Q: The target is the ATP-binding component of an ABC superfamily cobalamin/Fe3+-siderophore transporter from Gammaproteobacteria.

Target sequence: MKNGELRVQQLLYGHDSPLFEAMDFHCQRGEIWAVLGRNGLGKSTLLDTLTGFLKPLGGSIEQQGGVGIVAQHSHLPFPYLVSDVVLMGRAQHVRLFSQPGRKDKQAVIDALEQLNIAHLAACTFSSLSGGQQQLVMIARALVTACQTLLLDEPCAALDLANQQVVLQLISDLAHRQQCGIIFTTHDPVHALQVATHTLLLLPEGKWLAGATDSIVTEENMQQAYGLALRKFRVENYATPFIAPLFMINQVPKSQR

Starting nanobody, numbered sequentially along the chain: EVQLVESGGGVVQPGRSLRLSCAASGFTFGNYLMHWVRQAPGKGLEWIGNINYEGITDYNPSLKSLVTISRDDSTNTLYLQMNSLRAEDTAIYYCARLYGSGPFALFGGGGSSWGKGTLVTVSS

All structures and all gains, losses and ties here are computed, not measured. What does L98F+F104G, in the binder's CDR3 loop, do?

A: It is predicted to improve binding and becomes the reference. Position 98 only grazes the target's F53, as either leucine or phenylalanine. F104 lies against target residues G68, I69, G89, R140, A141 and T144, whereas glycine just brushes T144. Lost contacts do not explain a gain. Glycine may let the loop settle more comfortably, but neither replacement can be credited alone.

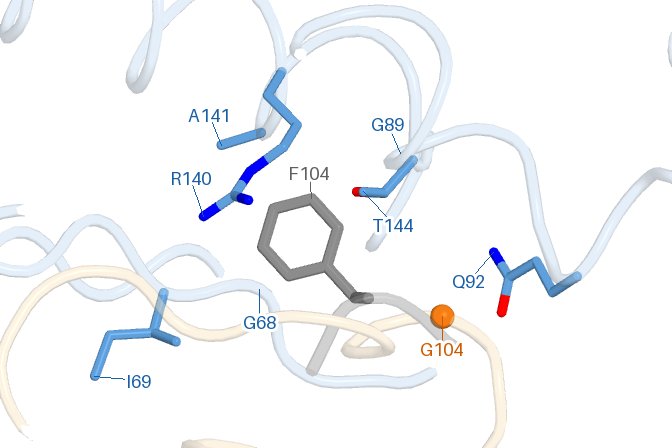
F104G near the target's I69, G89, R140 and T144, with the old side chain gray, the new one orange and target residues blue. Each close-up shows one of several predicted models, with close polar atoms joined by dashes; only those that persist from model to model count as bonds in the text.

Q: What about N31E, in CDR1?

A: The modelled interaction is about unchanged, so N31 stays. Both residues make a backbone hydrogen bond with the target's K55. Glutamate rests on target L54 instead of K55 and hydrogen-bonds to H15, but sits near the like charge of D16. Meanwhile the binder's Y32 loses its own bond to H15, and its Y53 leaves target G52. Gains and losses plausibly cancel.

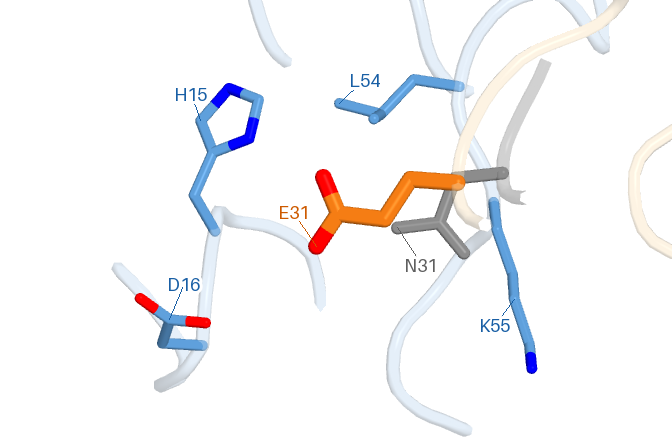
N31E with the target's H15, D16, L54 and K55.

Q: How does L33I+R97Y, spanning CDR1 and CDR3, fare?

A: The calculation strongly disfavors it. Isoleucine keeps the backbone hydrogen bond to the target's F53 but loses leucine's packing there, while position 97 lies against F53 either way. The binder's Y53 also comes off target G52 and P56, although its N31 gains a bond to the H15 backbone. Isoleucine's branching near the backbone may fit poorly, but the new tyrosine could also be responsible.

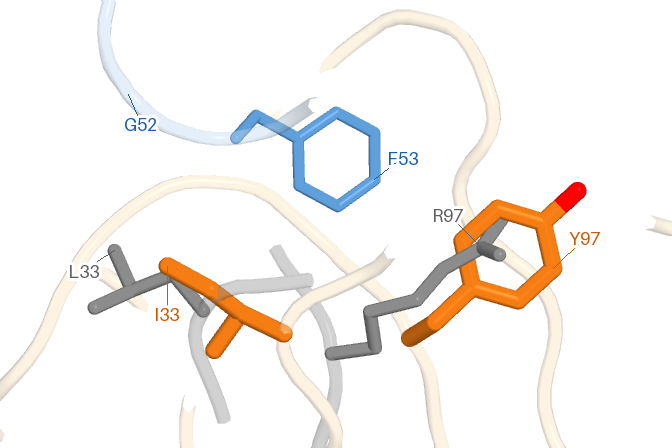
L33I+R97Y beside the target's G52 and F53.

Q: And Y53T, in CDR2?

A: This replacement is predicted to weaken binding greatly. The tyrosine spreads across the target's G52, L54, K55 and P56. With threonine, the nanobody cannot be placed reliably, so there are no new contacts to compare. A short side chain probably cannot cover this target loop as a broad aromatic ring does.

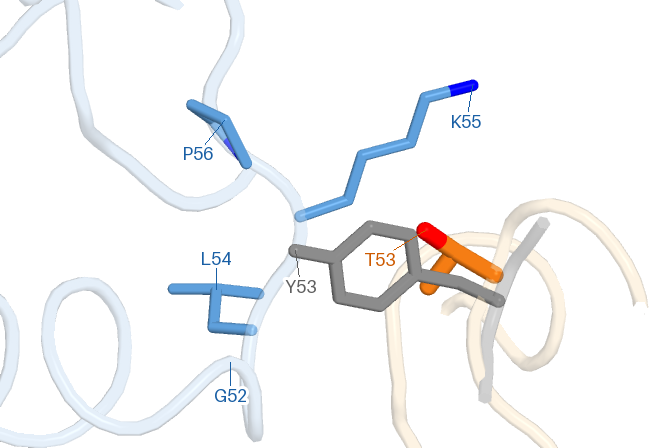
Y53T with the target's G52, L54, K55 and P56.

Q: What happens with Y32F+P103A, in CDR1 and CDR3?

A: Predicted binding stays much the same, and the reference stands. Phenylalanine lacks the hydroxyl that bonds to the target's H15, but its ring still sits on F53 and L54. Position 103 trades contact with target Q92 for A91. The hydroxyl thus appears dispensable in this setting, unless the two replacements offset each other.

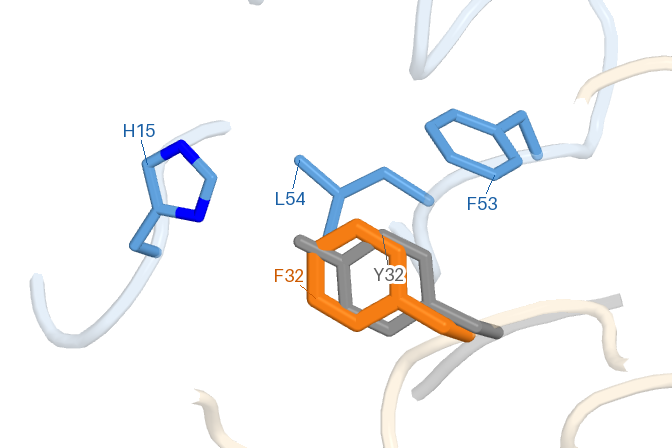
Y32F beside the target's H15, F53 and L54.

Q: What comes of F107A+G109L, both in CDR3?

A: The modelled interaction gets stronger, and this variant is the new reference. Alanine gives up phenylalanine's contact with the target's M88 but retains the backbone hydrogen bond to R140, which the binder's L106 now also bonds to. G109 only skims target A71 and H73, whereas leucine settles against L76. That added hydrophobic contact may outweigh the lost ring.

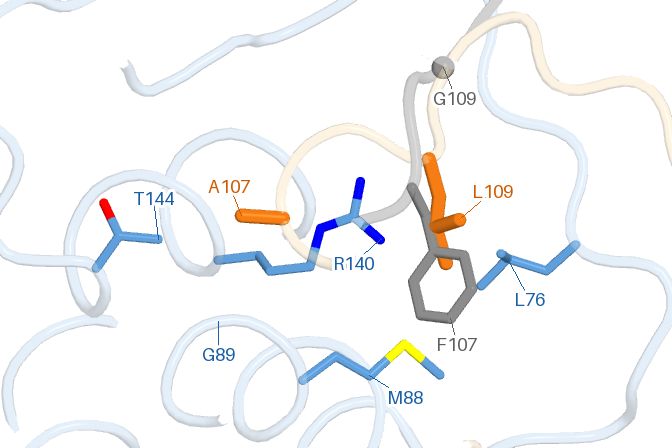
F107A+G109L, with the old binder laid onto the new pose, near the target's L76, M88 and R140.

Q: What does Y32F+G100F, in CDR1 and CDR3, do?

A: It is predicted to impair binding severely. F32 again loses the bond to the target's H15 while staying on F53 and L54. Position 100 goes from grazing target I69 to packing against V67. Since Y32F is tolerated in the earlier pair, suspicion falls on F100, whose rigid ring might disturb the loop, but the contacts do not account for so large a loss.

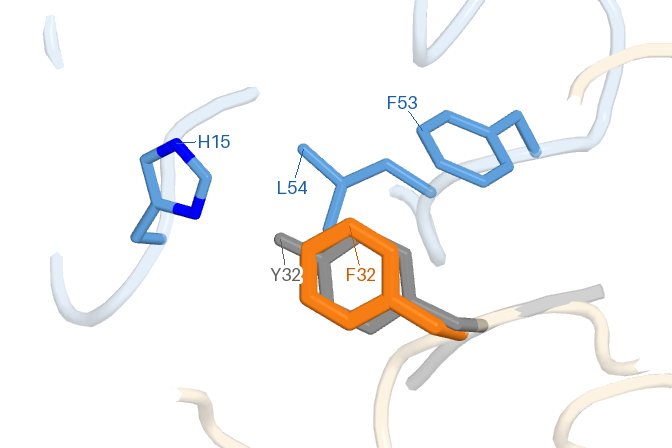
Y32F with the target's H15, F53 and L54.

Q: And Y99F+A107E, within CDR3?

A: The modelled interaction gets much weaker. Y99 hydrogen-bonds to the target's D48 and nestles among D48, F53, I69 and A71; phenylalanine keeps only I69. E107 preserves the backbone bond to target R140, but the binder's L106 loses its own. The tyrosine hydroxyl may hold its ring in place, though putting a charge at 107 could also be costly.

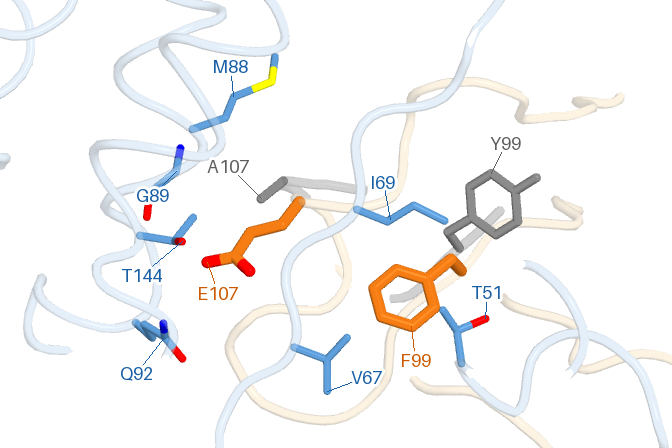
Y99F+A107E among the target's T51, V67, I69, M88 and T144.

Q: How about G100K, in the same loop?

A: It is favored by the calculation and carried forward as the reference. Lysine itself makes only glancing contact with the target's V67 and I69, much as glycine does with I69. However, the nanobody shifts, and its framework engages differently: E46 forms a salt bridge with target R95, and L45 a backbone hydrogen bond with target L96. In exchange, L45 leaves target Y80 and L106 loses its bond to target R140. The benefit therefore seems indirect.

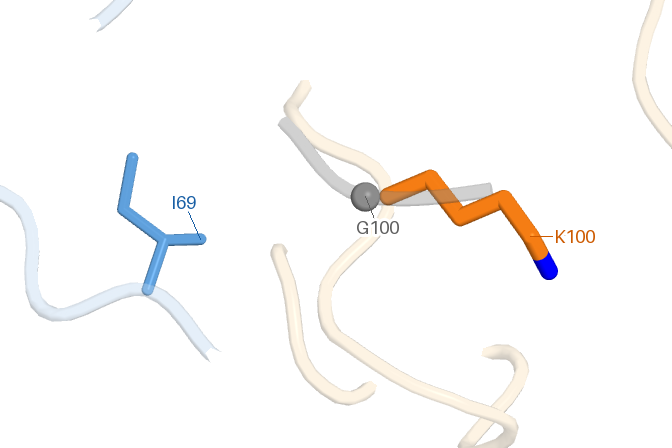
G100K beside the target's I69.

Q: What is the effect of Y32T+Y99R, in CDR1 and CDR3?

A: The pair is predicted to weaken binding sharply, and no dependable bound arrangement emerges. In the reference, both tyrosines lean on the target's F53, with Y32 bonding to target H15 and Y99 to target D48. Arginine could in principle pair with an aspartate, but that apparently does not make up for removing both rings. Their separate costs are unknown.

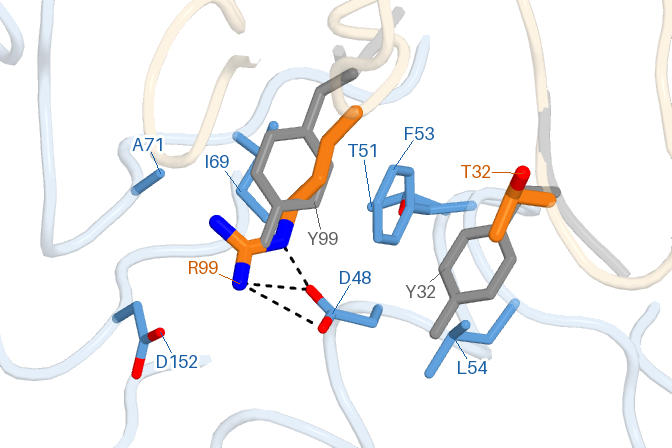
Y32T+Y99R with the target's D48, F53, L54, I69 and A71.

Q: What if L109G restores the original CDR3 glycine?

A: This variant is heavily disfavored by the calculation. In the current reference, L109 rests on the target's M88 and its backbone bonds to R140; glycine merely brushes A71 and H73. The nanobody moves, and its framework residues L45, W47 and N60 lose contacts with target V94 and L96, despite new packing on target Y80 and T51. This single replacement suggests that leucine helps hold the whole orientation.

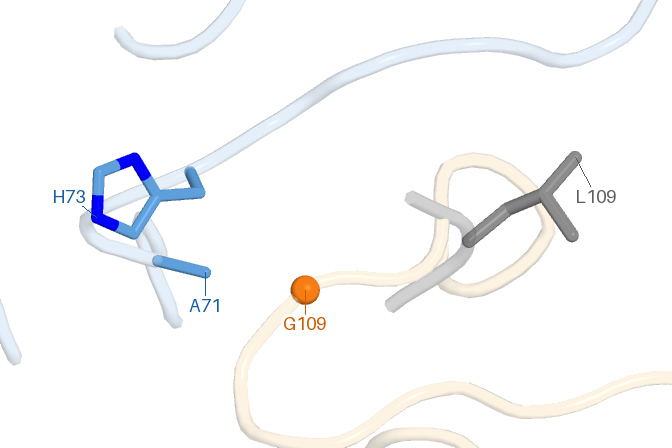
L109G, with the old binder laid onto the new pose, near the target's A71 and H73.

Q: And G104L+L109Y, also in CDR3?

A: Here the modelled interaction becomes far weaker. G104 lightly touches the target's M88 to A91 stretch, while leucine finds no stable partner. Y109 leaves target M88 and R140 for S44, D48 and A71. The binder shifts and loses its framework backbone bonds to target V94 and L96. Either larger side chain might be redirecting the loop.

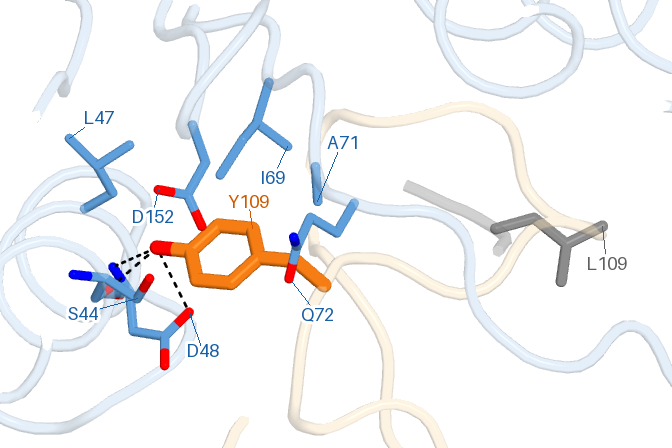
L109Y, with the old binder laid onto the new pose, near the target's S44, D48 and A71.

Q: What does P103T do in the middle of CDR3?

A: It is predicted to impair binding substantially. Proline sits against the target's A91 and T144. Threonine stays on T144 and adds a hydrogen bond to its backbone, but loses A91. Further off, the framework's salt bridge to target R95 and backbone bonds to V94 and L96 disappear. Alanine is tolerated here in an earlier pair, so proline's rigidity may matter mainly in the present orientation, or threonine may fit particularly badly.

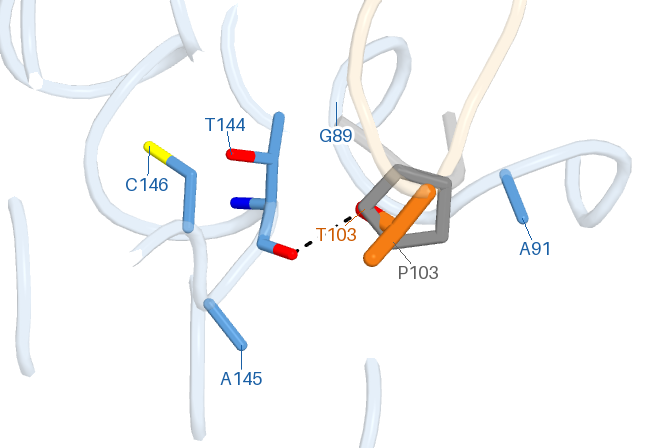
P103T with the target's G89, A91, T144 and C146.

Q: How does N31G+G104E, in CDR1 and CDR3, compare?

A: The calculation disfavors it by a wide margin. G31 keeps the backbone bond to the target's K55 but no longer packs against it, and E104 has no lasting target contact. The binder moves, gaining contact with target H15 and Y80 but losing its bonds to V94, R95 and L96. This fits a preference for glycine at 104, without isolating it.

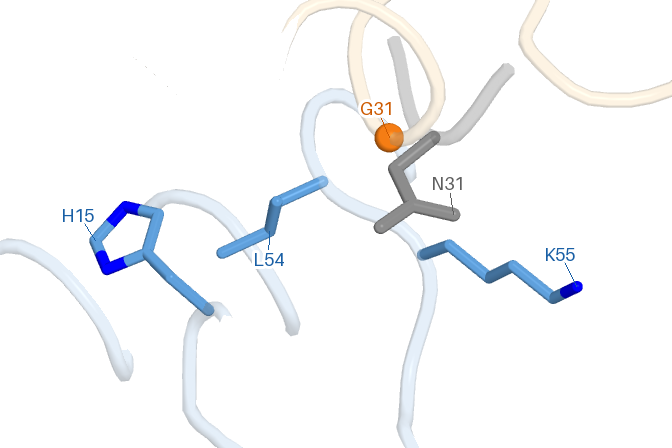
N31G beside the target's H15, L54 and K55.

Q: What about S101E, in CDR3?

A: The modelled interaction weakens greatly. Serine hydrogen-bonds to the backbone of the target's I69, whereas glutamate scarcely reaches V67. Binder contacts with target K55, R95 and L96 are lost, and new ones with Y80 and H75 do not compensate. A short hydroxyl probably suits this strand better than a long, charged side chain that cannot donate a hydrogen bond.

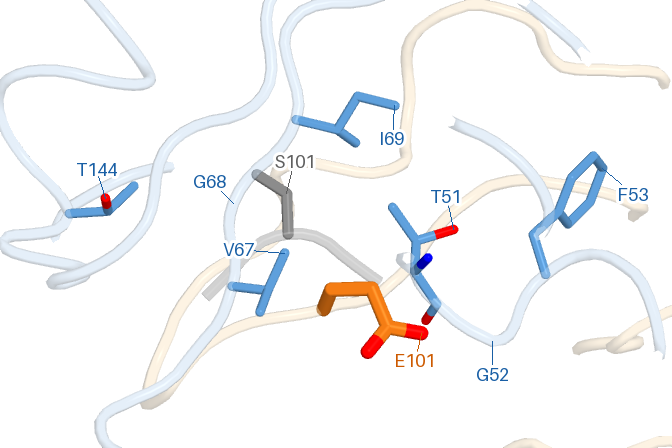
S101E near the target's F53, V67, G68 and I69.

Q: Which design comes out best overall?

A: The G100K variant, carrying L98F+G100K+F104G+F107A+G109L relative to the start. Together these are predicted to strengthen binding greatly, and the interface is modelled with confidence.

Its sequence: EVQLVESGGGVVQPGRSLRLSCAASGFTFGNYLMHWVRQAPGKGLEWIGNINYEGITDYNPSLKSLVTISRDDSTNTLYLQMNSLRAEDTAIYYCARFYKSGPGALAGLGGSSWGKGTLVTVSS

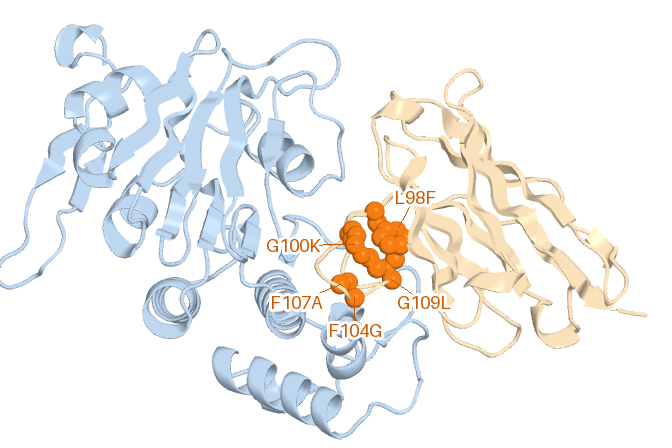
The whole final complex, with the target pale blue, the binder pale orange and side chains that differ from the start as orange spheres.

Q: So what does this target want from a binder?

A: The predictions favor aromatic and hydrophobic cover over the target's G52 to P56 loop, supplied by the binder's Y53, L33 and a ring at 32. In CDR3, they favor tyrosine at 99 reaching target D48, serine at 101 bonding to the I69 backbone, proline at 103 against A91 and T144, and leucine at 109 on M88. Lysine at 100 goes with an orientation in which framework residues L45, E46 and W47 engage the target's V94 to L96. Small residues at 104 and 107 also appear preferred, though, as for 32, 33 and 99, the evidence comes only from paired replacements.

The predictions argue against shrinking Y53 or L109, threonine at 103 and glutamate at 101, and less directly against phenylalanine at 100 or glutamate at 104 or 107. A new local contact seems a poor trade when the framework's bonds to the target are lost with it.